Side-chain replacements in an antibody Fv against cobalamin synthesis protein P47K

The target, from Betaproteobacteria and possibly a single domain of the protein: MHHHRDDIHSFVFESERAFDPMKLERYIGSLTSVYGPDMLRYKGVLYLDGVDRRVVFQGVHMLAVSDALDPWGTRTPSSKIVFIGRNLPEEAICRGLATCLVR

The starting heavy (HC) and light (LC) variable domains: VH: EVQLVESGGGLIQPGGSLRLSCSASEFTFSDYDMTWVRQAPGKGLEWVSIIYNNGDTNYADSVKGRFSISRDDSRNTLYLQMNSLRAEDTAVYYCARWGHSFLAPFKGIGFDIWGQGTMVTVSS VL: QSALTQPPSASGSPGQSVTISCTGTRSDGGKLYGVSWYQQHPGKAPKLIISEASNRPSGVPARFSGSKSGNRASLTVSGLQTEDEADYYCSSIDLDKASFVFGTGTKVTVL

The site spans a helical stretch of the target around Glu25, strands carrying Phe57, Gln58 and Leu63 to Asp67, and a loop holding Met62. Numbering is sequential along each chain, and residues marked HC or LC belong to the antibody. All structures and outcomes come from computation, not from an assay. Each variant is built on, and compared with, the best design so far.

Does HC p.Ser101Asp improve predicted binding?

Prediction: No, it is a regression. HC Ser101, in CDR-H3, hydrogen-bonds to target Glu25 through both side chain and backbone. The variant has no reliable pose, but a carboxylate beside a glutamate is plausibly unfavorable.

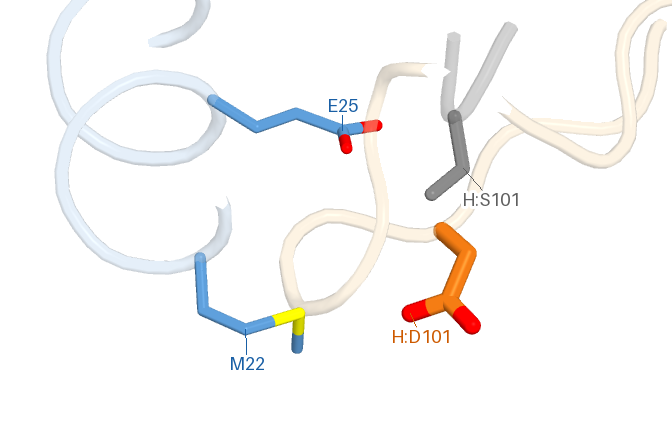
HC p.Ser101Asp overlaid on the earlier pose near target Met22 and Glu25, with the old side chain gray, the new one orange and the target blue. These views use one predicted model apiece and draw its polar contacts as dashes; the text follows the consensus of the predictions, so the two can differ.

Would HC p.Ser101Ile with LC p.Gly34Arg and p.Ile93Leu make the modelled antibody stick better?

Prediction: No, binding is far worse. The replacements remove the hydroxyl that bonds to target Glu25, add bulk and charge where CDR-L1 grazes target Val65, and reshape a CDR-L3 side chain resting on target Leu63 and Val65. With no dependable pose, none can be singled out.

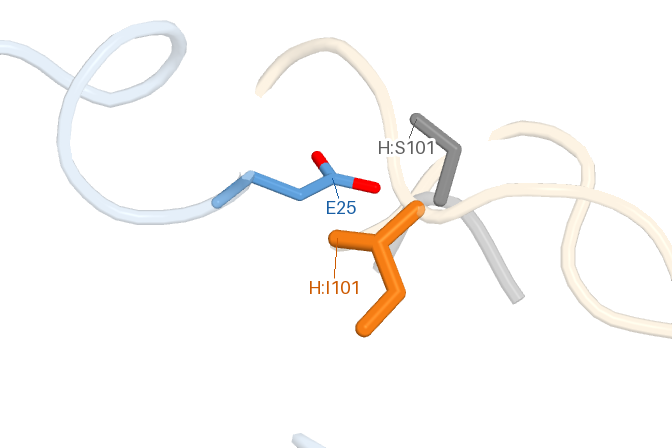
HC p.Ser101Ile overlaid on the earlier pose beside target Glu25.

True or false: HC p.Ser101Thr costs some predicted binding.

Prediction: False; binding is retained. Threonine packs against target Glu25 instead of hydrogen-bonding to it, and HC Leu103 loses touch with target Leu46. Serine's bonds seem dispensable when a similar small residue takes its place. Serine stays.

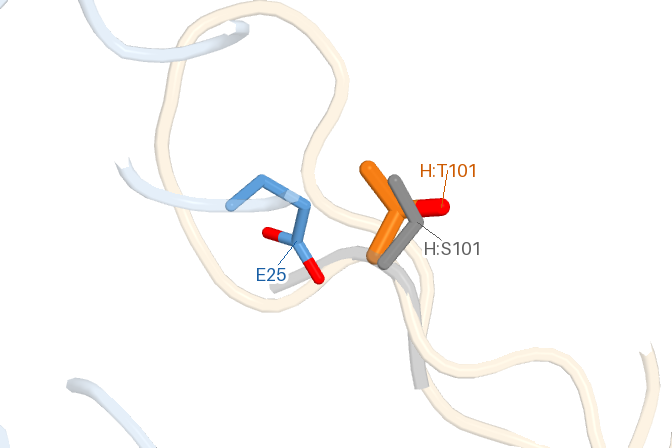
HC p.Ser101Thr beside target Glu25.

Do HC p.Trp98Phe and p.Ile109Thr with LC p.Ile93Leu improve predicted binding?

Prediction: Yes, and all three are carried forward. In CDR-H3, HC Phe98 packs on target Leu63 as tryptophan did, while HC Thr109 gives up isoleucine's contact with target Val65. LC Leu93 keeps target Leu63 but also loses Val65. Elsewhere, HC Tyr52 reaches target Leu63 and HC Lys107 bonds to the backbone of target Ser66, although HC Leu103 loses its backbone bond to target Glu25. The gain cannot be assigned to one replacement.

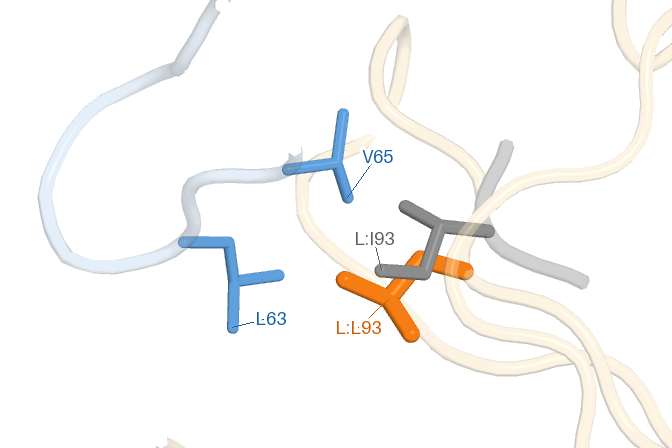
LC p.Ile93Leu beside target Leu63 and Val65.

Does HC p.Phe102His tighten the modelled interaction?

Prediction: No, it weakens it greatly. HC Phe102, in CDR-H3, packs on target Glu25, Ile28 and Ala64, while its backbone bonds to target Glu25 and Ser66. Histidine yields no trustworthy pose; its smaller, polar ring probably suits this largely nonpolar spot poorly.

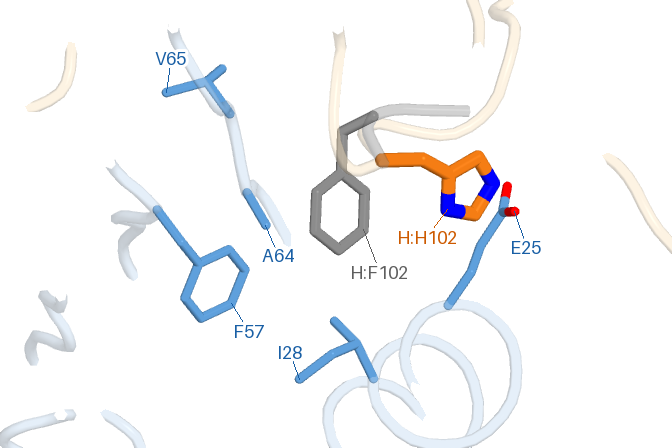
HC p.Phe102His among target Glu25, Ile28, Phe57, Ala64 and Val65.

True or false: LC p.Tyr33Gln, p.Leu93Trp and p.Asp96Arg together cost predicted binding.

Prediction: True, much is lost. LC Tyr33, in CDR-L1, hydrogen-bonds to target Gln58 and packs on it and Val65. In CDR-L3, LC Leu93 rests on target Leu63, and LC Asp96 brushes target Arg41. Losing a ring, crowding the interface or bringing two arginines together could each hurt, but the variant cannot be placed with confidence.

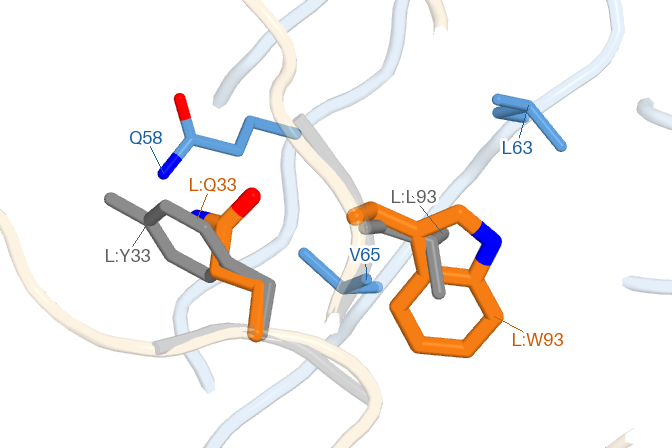
LC p.Leu93Trp and p.Tyr33Gln overlaid on the earlier pose near target Gln58, Leu63 and Val65.

Is HC p.Leu103Phe an improvement in predicted binding?

Prediction: No; binding is neither better nor worse. This CDR-H3 leucine packs on target Leu24, Glu25 and Leu46. Phenylalanine keeps those, extends to target Pro21, Ile28, Leu48 and Phe57, and bonds to Glu25 through its backbone. However, HC His100 lets go of target Ala64 and HC Tyr52 of target Leu63, which may offset the wider packing. Leucine stays.

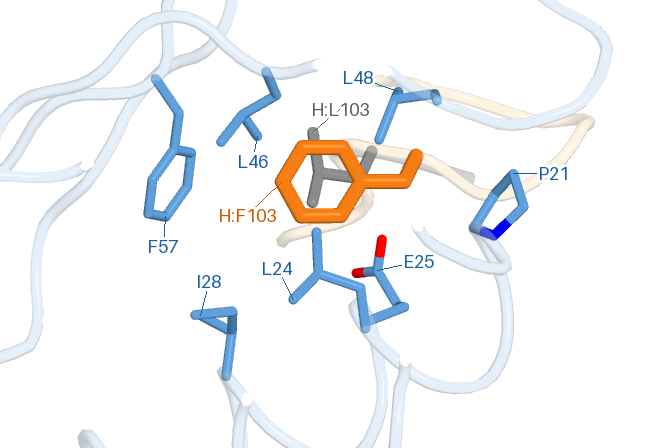
HC p.Leu103Phe among target Pro21, Leu24, Glu25, Ile28, Leu46, Leu48 and Phe57.

Would HC p.Ser101Asn give the modelled antibody a better hold?

Prediction: No, a far poorer one. Asparagine could in principle replace serine's hydrogen bond to target Glu25, yet no convincing pose emerges. Since neutral asparagine suffers as well as aspartate, while threonine is tolerated, size and shape probably matter here, and not just charge.

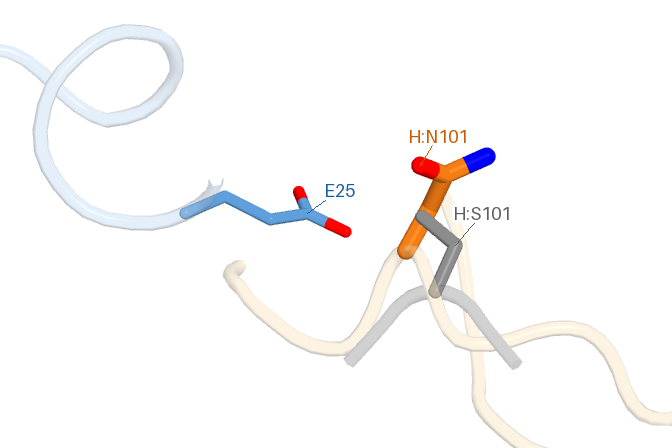
HC p.Ser101Asn beside target Glu25.

True or false: HC p.Phe98Lys lowers predicted binding.

Prediction: True, binding drops. Lysine only skims target Leu63, where phenylalanine packed, and the pose shifts. LC Gly34 and Val35 gain backbone bonds to target Asp67, but HC Asn54 leaves target Ser33 and HC His100 stops packing on target Leu63. A charged, flexible chain seems a poor partner for that leucine.

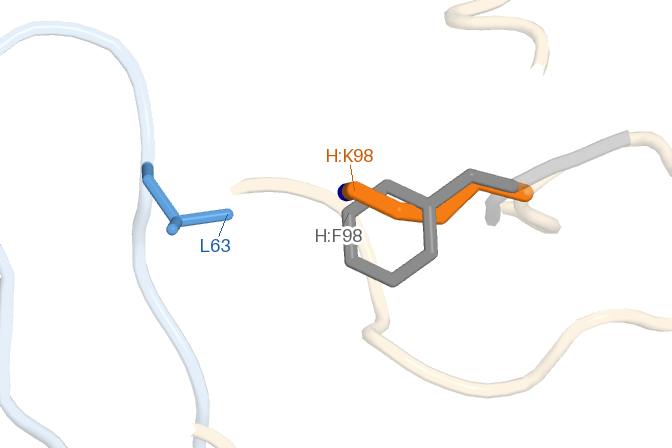
HC p.Phe98Lys beside target Leu63, with the old binder overlaid on the new pose.

Does HC p.Tyr52Met represent a gain in predicted binding?

Prediction: No; binding is essentially unchanged. Methionine at this CDR-H2 position packs on target Met62 and Leu63, just as tyrosine does, suggesting that the ring and hydroxyl are not essential. HC Asn54 loses target Ser33 and HC Phe98 loses target Leu63, while CDR-H3 adds packing on target Glu25, Val65 and Ser66. Tyrosine stays.

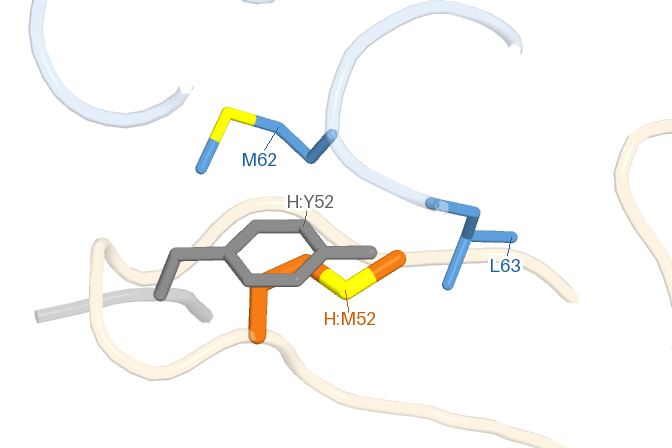
HC p.Tyr52Met beside target Met62 and Leu63.

Does HC p.Leu103Arg help the modelled antibody stick?

Prediction: No, binding is much worse. Arginine might pair with target Glu25, but the leucine it replaces also lies against target Leu24 and Leu46, and the variant finds no reliable pose. Given that phenylalanine is tolerated, charge in a nonpolar patch is a likelier problem than bulk alone.

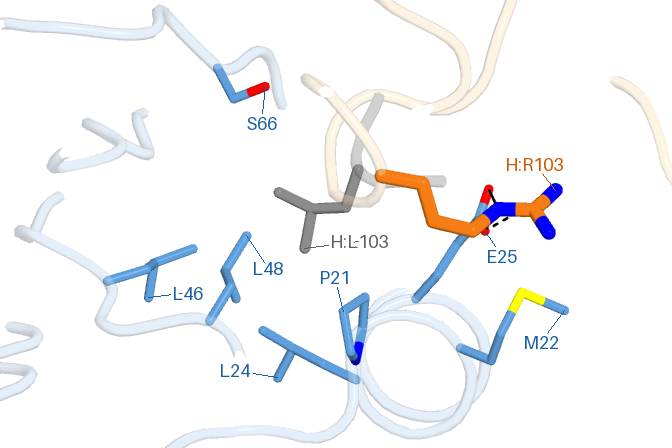
HC p.Leu103Arg near target Pro21, Leu24, Glu25, Leu46 and Leu48.

True or false: HC p.Asp56Val sacrifices some predicted binding.

Prediction: False; it gains a great deal and is carried forward. In the best design so far, this CDR-H2 aspartate lies against target Pro37. Valine packs on target Met62 instead. It probably gives methionine a better-matched nonpolar partner and avoids the cost of partly burying a charge.

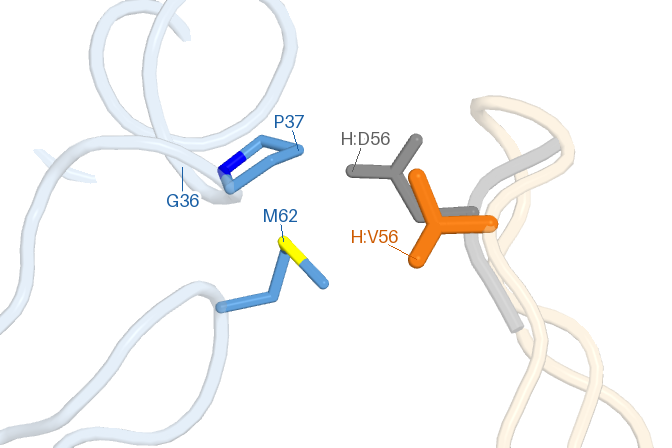
HC p.Asp56Val near target Gly36, Pro37 and Met62.

Does LC p.Leu93Ile, a return to the starting residue, improve predicted binding?

Prediction: Yes, and it is kept. Leucine now only grazes target Val65, and isoleucine lightly touches both Leu63 and Val65, which hardly explains the gain. Nearby, LC Asp96 forms a salt bridge with target Arg41, so isoleucine may help position CDR-L3. A replacement adopted as part of a group need not be helpful itself.

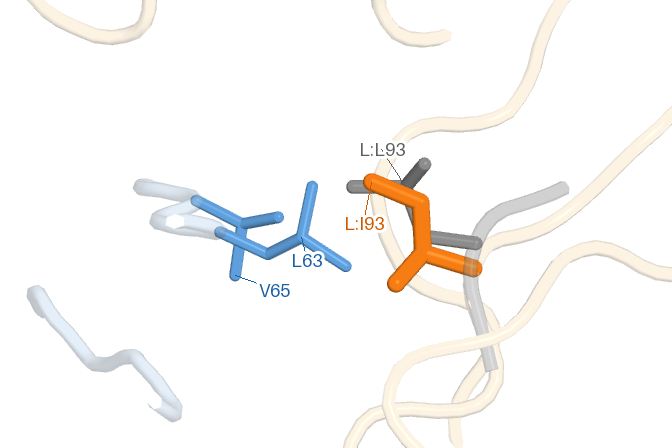
LC p.Leu93Ile beside target Leu63 and Val65.

Would HC p.Phe98Arg, p.Ser101Phe and p.Phe102Ile together strengthen modelled binding?

Prediction: No, they weaken it sharply. HC Arg98 merely brushes target Leu63 and its neighbors, and HC Phe101 lacks serine's bond to target Glu25. HC Ile102 loses the backbone bonds to target Glu25 and Ser66 and the ring's packing on Ile28, Phe57 and Ala64. HC His100 also disengages from target Leu63 and Ala64. Much of CDR-H3 loosens, though each replacement's share is unknown.

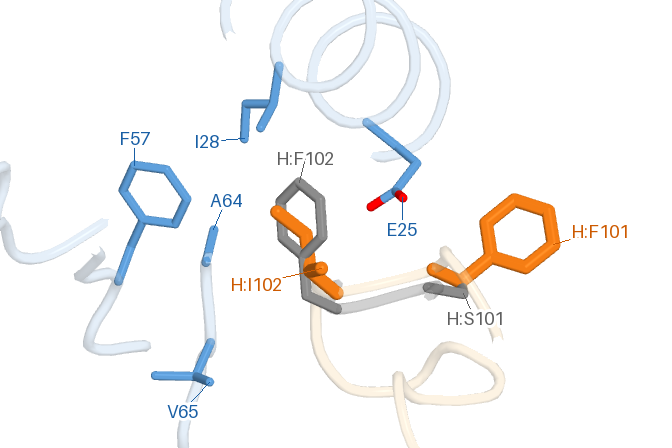
HC p.Phe102Ile and p.Ser101Phe near target Glu25, Ile28, Phe57, Ala64 and Val65.

True or false: HC p.Ser101Thr costs predicted binding in the current background.

Prediction: False; binding stays roughly where it was. Threonine gives up the hydrogen bond for light contact with target Glu25 and Ala64, and HC Phe102 slips off target Phe57. Again a small residue seems sufficient, and serine stays.

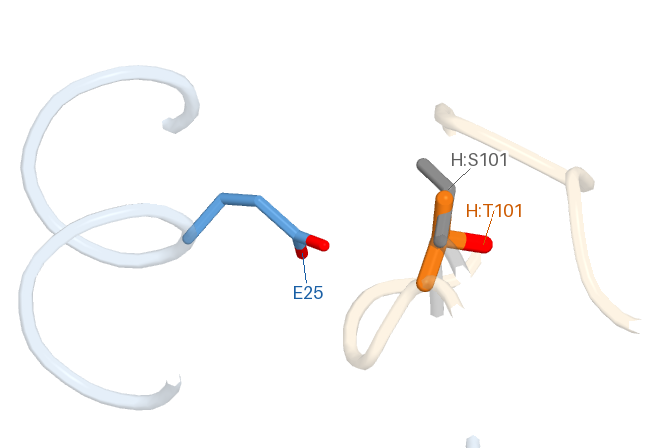
HC p.Ser101Thr beside target Glu25.

Is HC p.Tyr52Val an improvement in predicted binding?

Prediction: No, it is a large regression. Valine keeps target Met62 but does not reach Leu63, which HC Phe98 and His100 also lose. HC Asn54 moves its backbone-directed hydrogen bond from target Ser33 to Gly29, and new CDR-H2 packing on target His61 and Met62 does not compensate. Since methionine is tolerated here, length appears to matter.

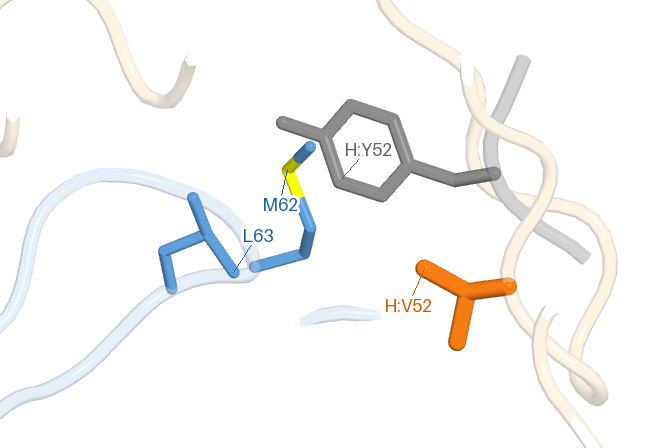
HC p.Tyr52Val beside target Met62 and Leu63.

The best design overall carries HC p.Asp56Val, p.Trp98Phe and p.Ile109Thr, with LC Ile93 restored. It is predicted to bind far better than the starting design, through a confidently modelled interface.

Its sequence: VH: EVQLVESGGGLIQPGGSLRLSCSASEFTFSDYDMTWVRQAPGKGLEWVSIIYNNGVTNYADSVKGRFSISRDDSRNTLYLQMNSLRAEDTAVYYCARFGHSFLAPFKGTGFDIWGQGTMVTVSS VL: QSALTQPPSASGSPGQSVTISCTGTRSDGGKLYGVSWYQQHPGKAPKLIISEASNRPSGVPARFSGSKSGNRASLTVSGLQTEDEADYYCSSIDLDKASFVFGTGTKVTVL

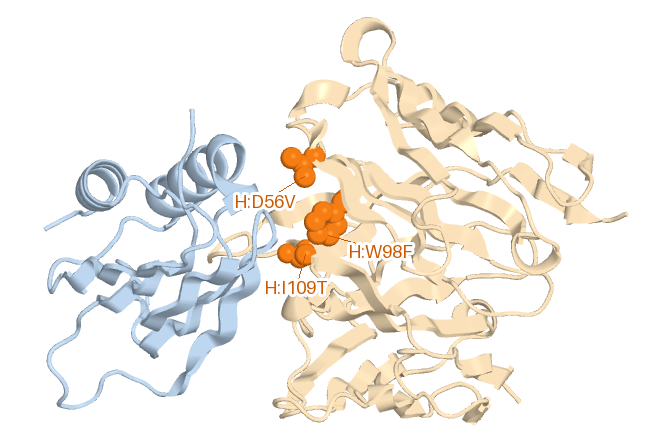
The final complex, with the target pale blue, the binder pale orange and side chains that differ from the start as orange spheres.

The predictions favor nonpolar cover for target Met62 and Leu63: valine at HC 56, a long side chain such as tyrosine or methionine at HC 52, and phenylalanine at HC 98, with isoleucine preferred to leucine at LC 93. Around target Glu25, they favor serine or threonine at HC 101, phenylalanine at HC 102, and leucine or phenylalanine at HC 103.

Polar contacts complete the modelled interface, though none is tested alone: HC Asn54, His100 and Lys107 bond to the target backbone at Ser33, Ala64 and Ser66, LC Tyr33 bonds to target Gln58, and LC Lys68 and Asp96 pair with target Asp67 and Arg41. The predictions weigh against charged side chains at HC 56, 98 and 103, aspartate or asparagine at HC 101, histidine at HC 102, and a side chain as short as valine at HC 52.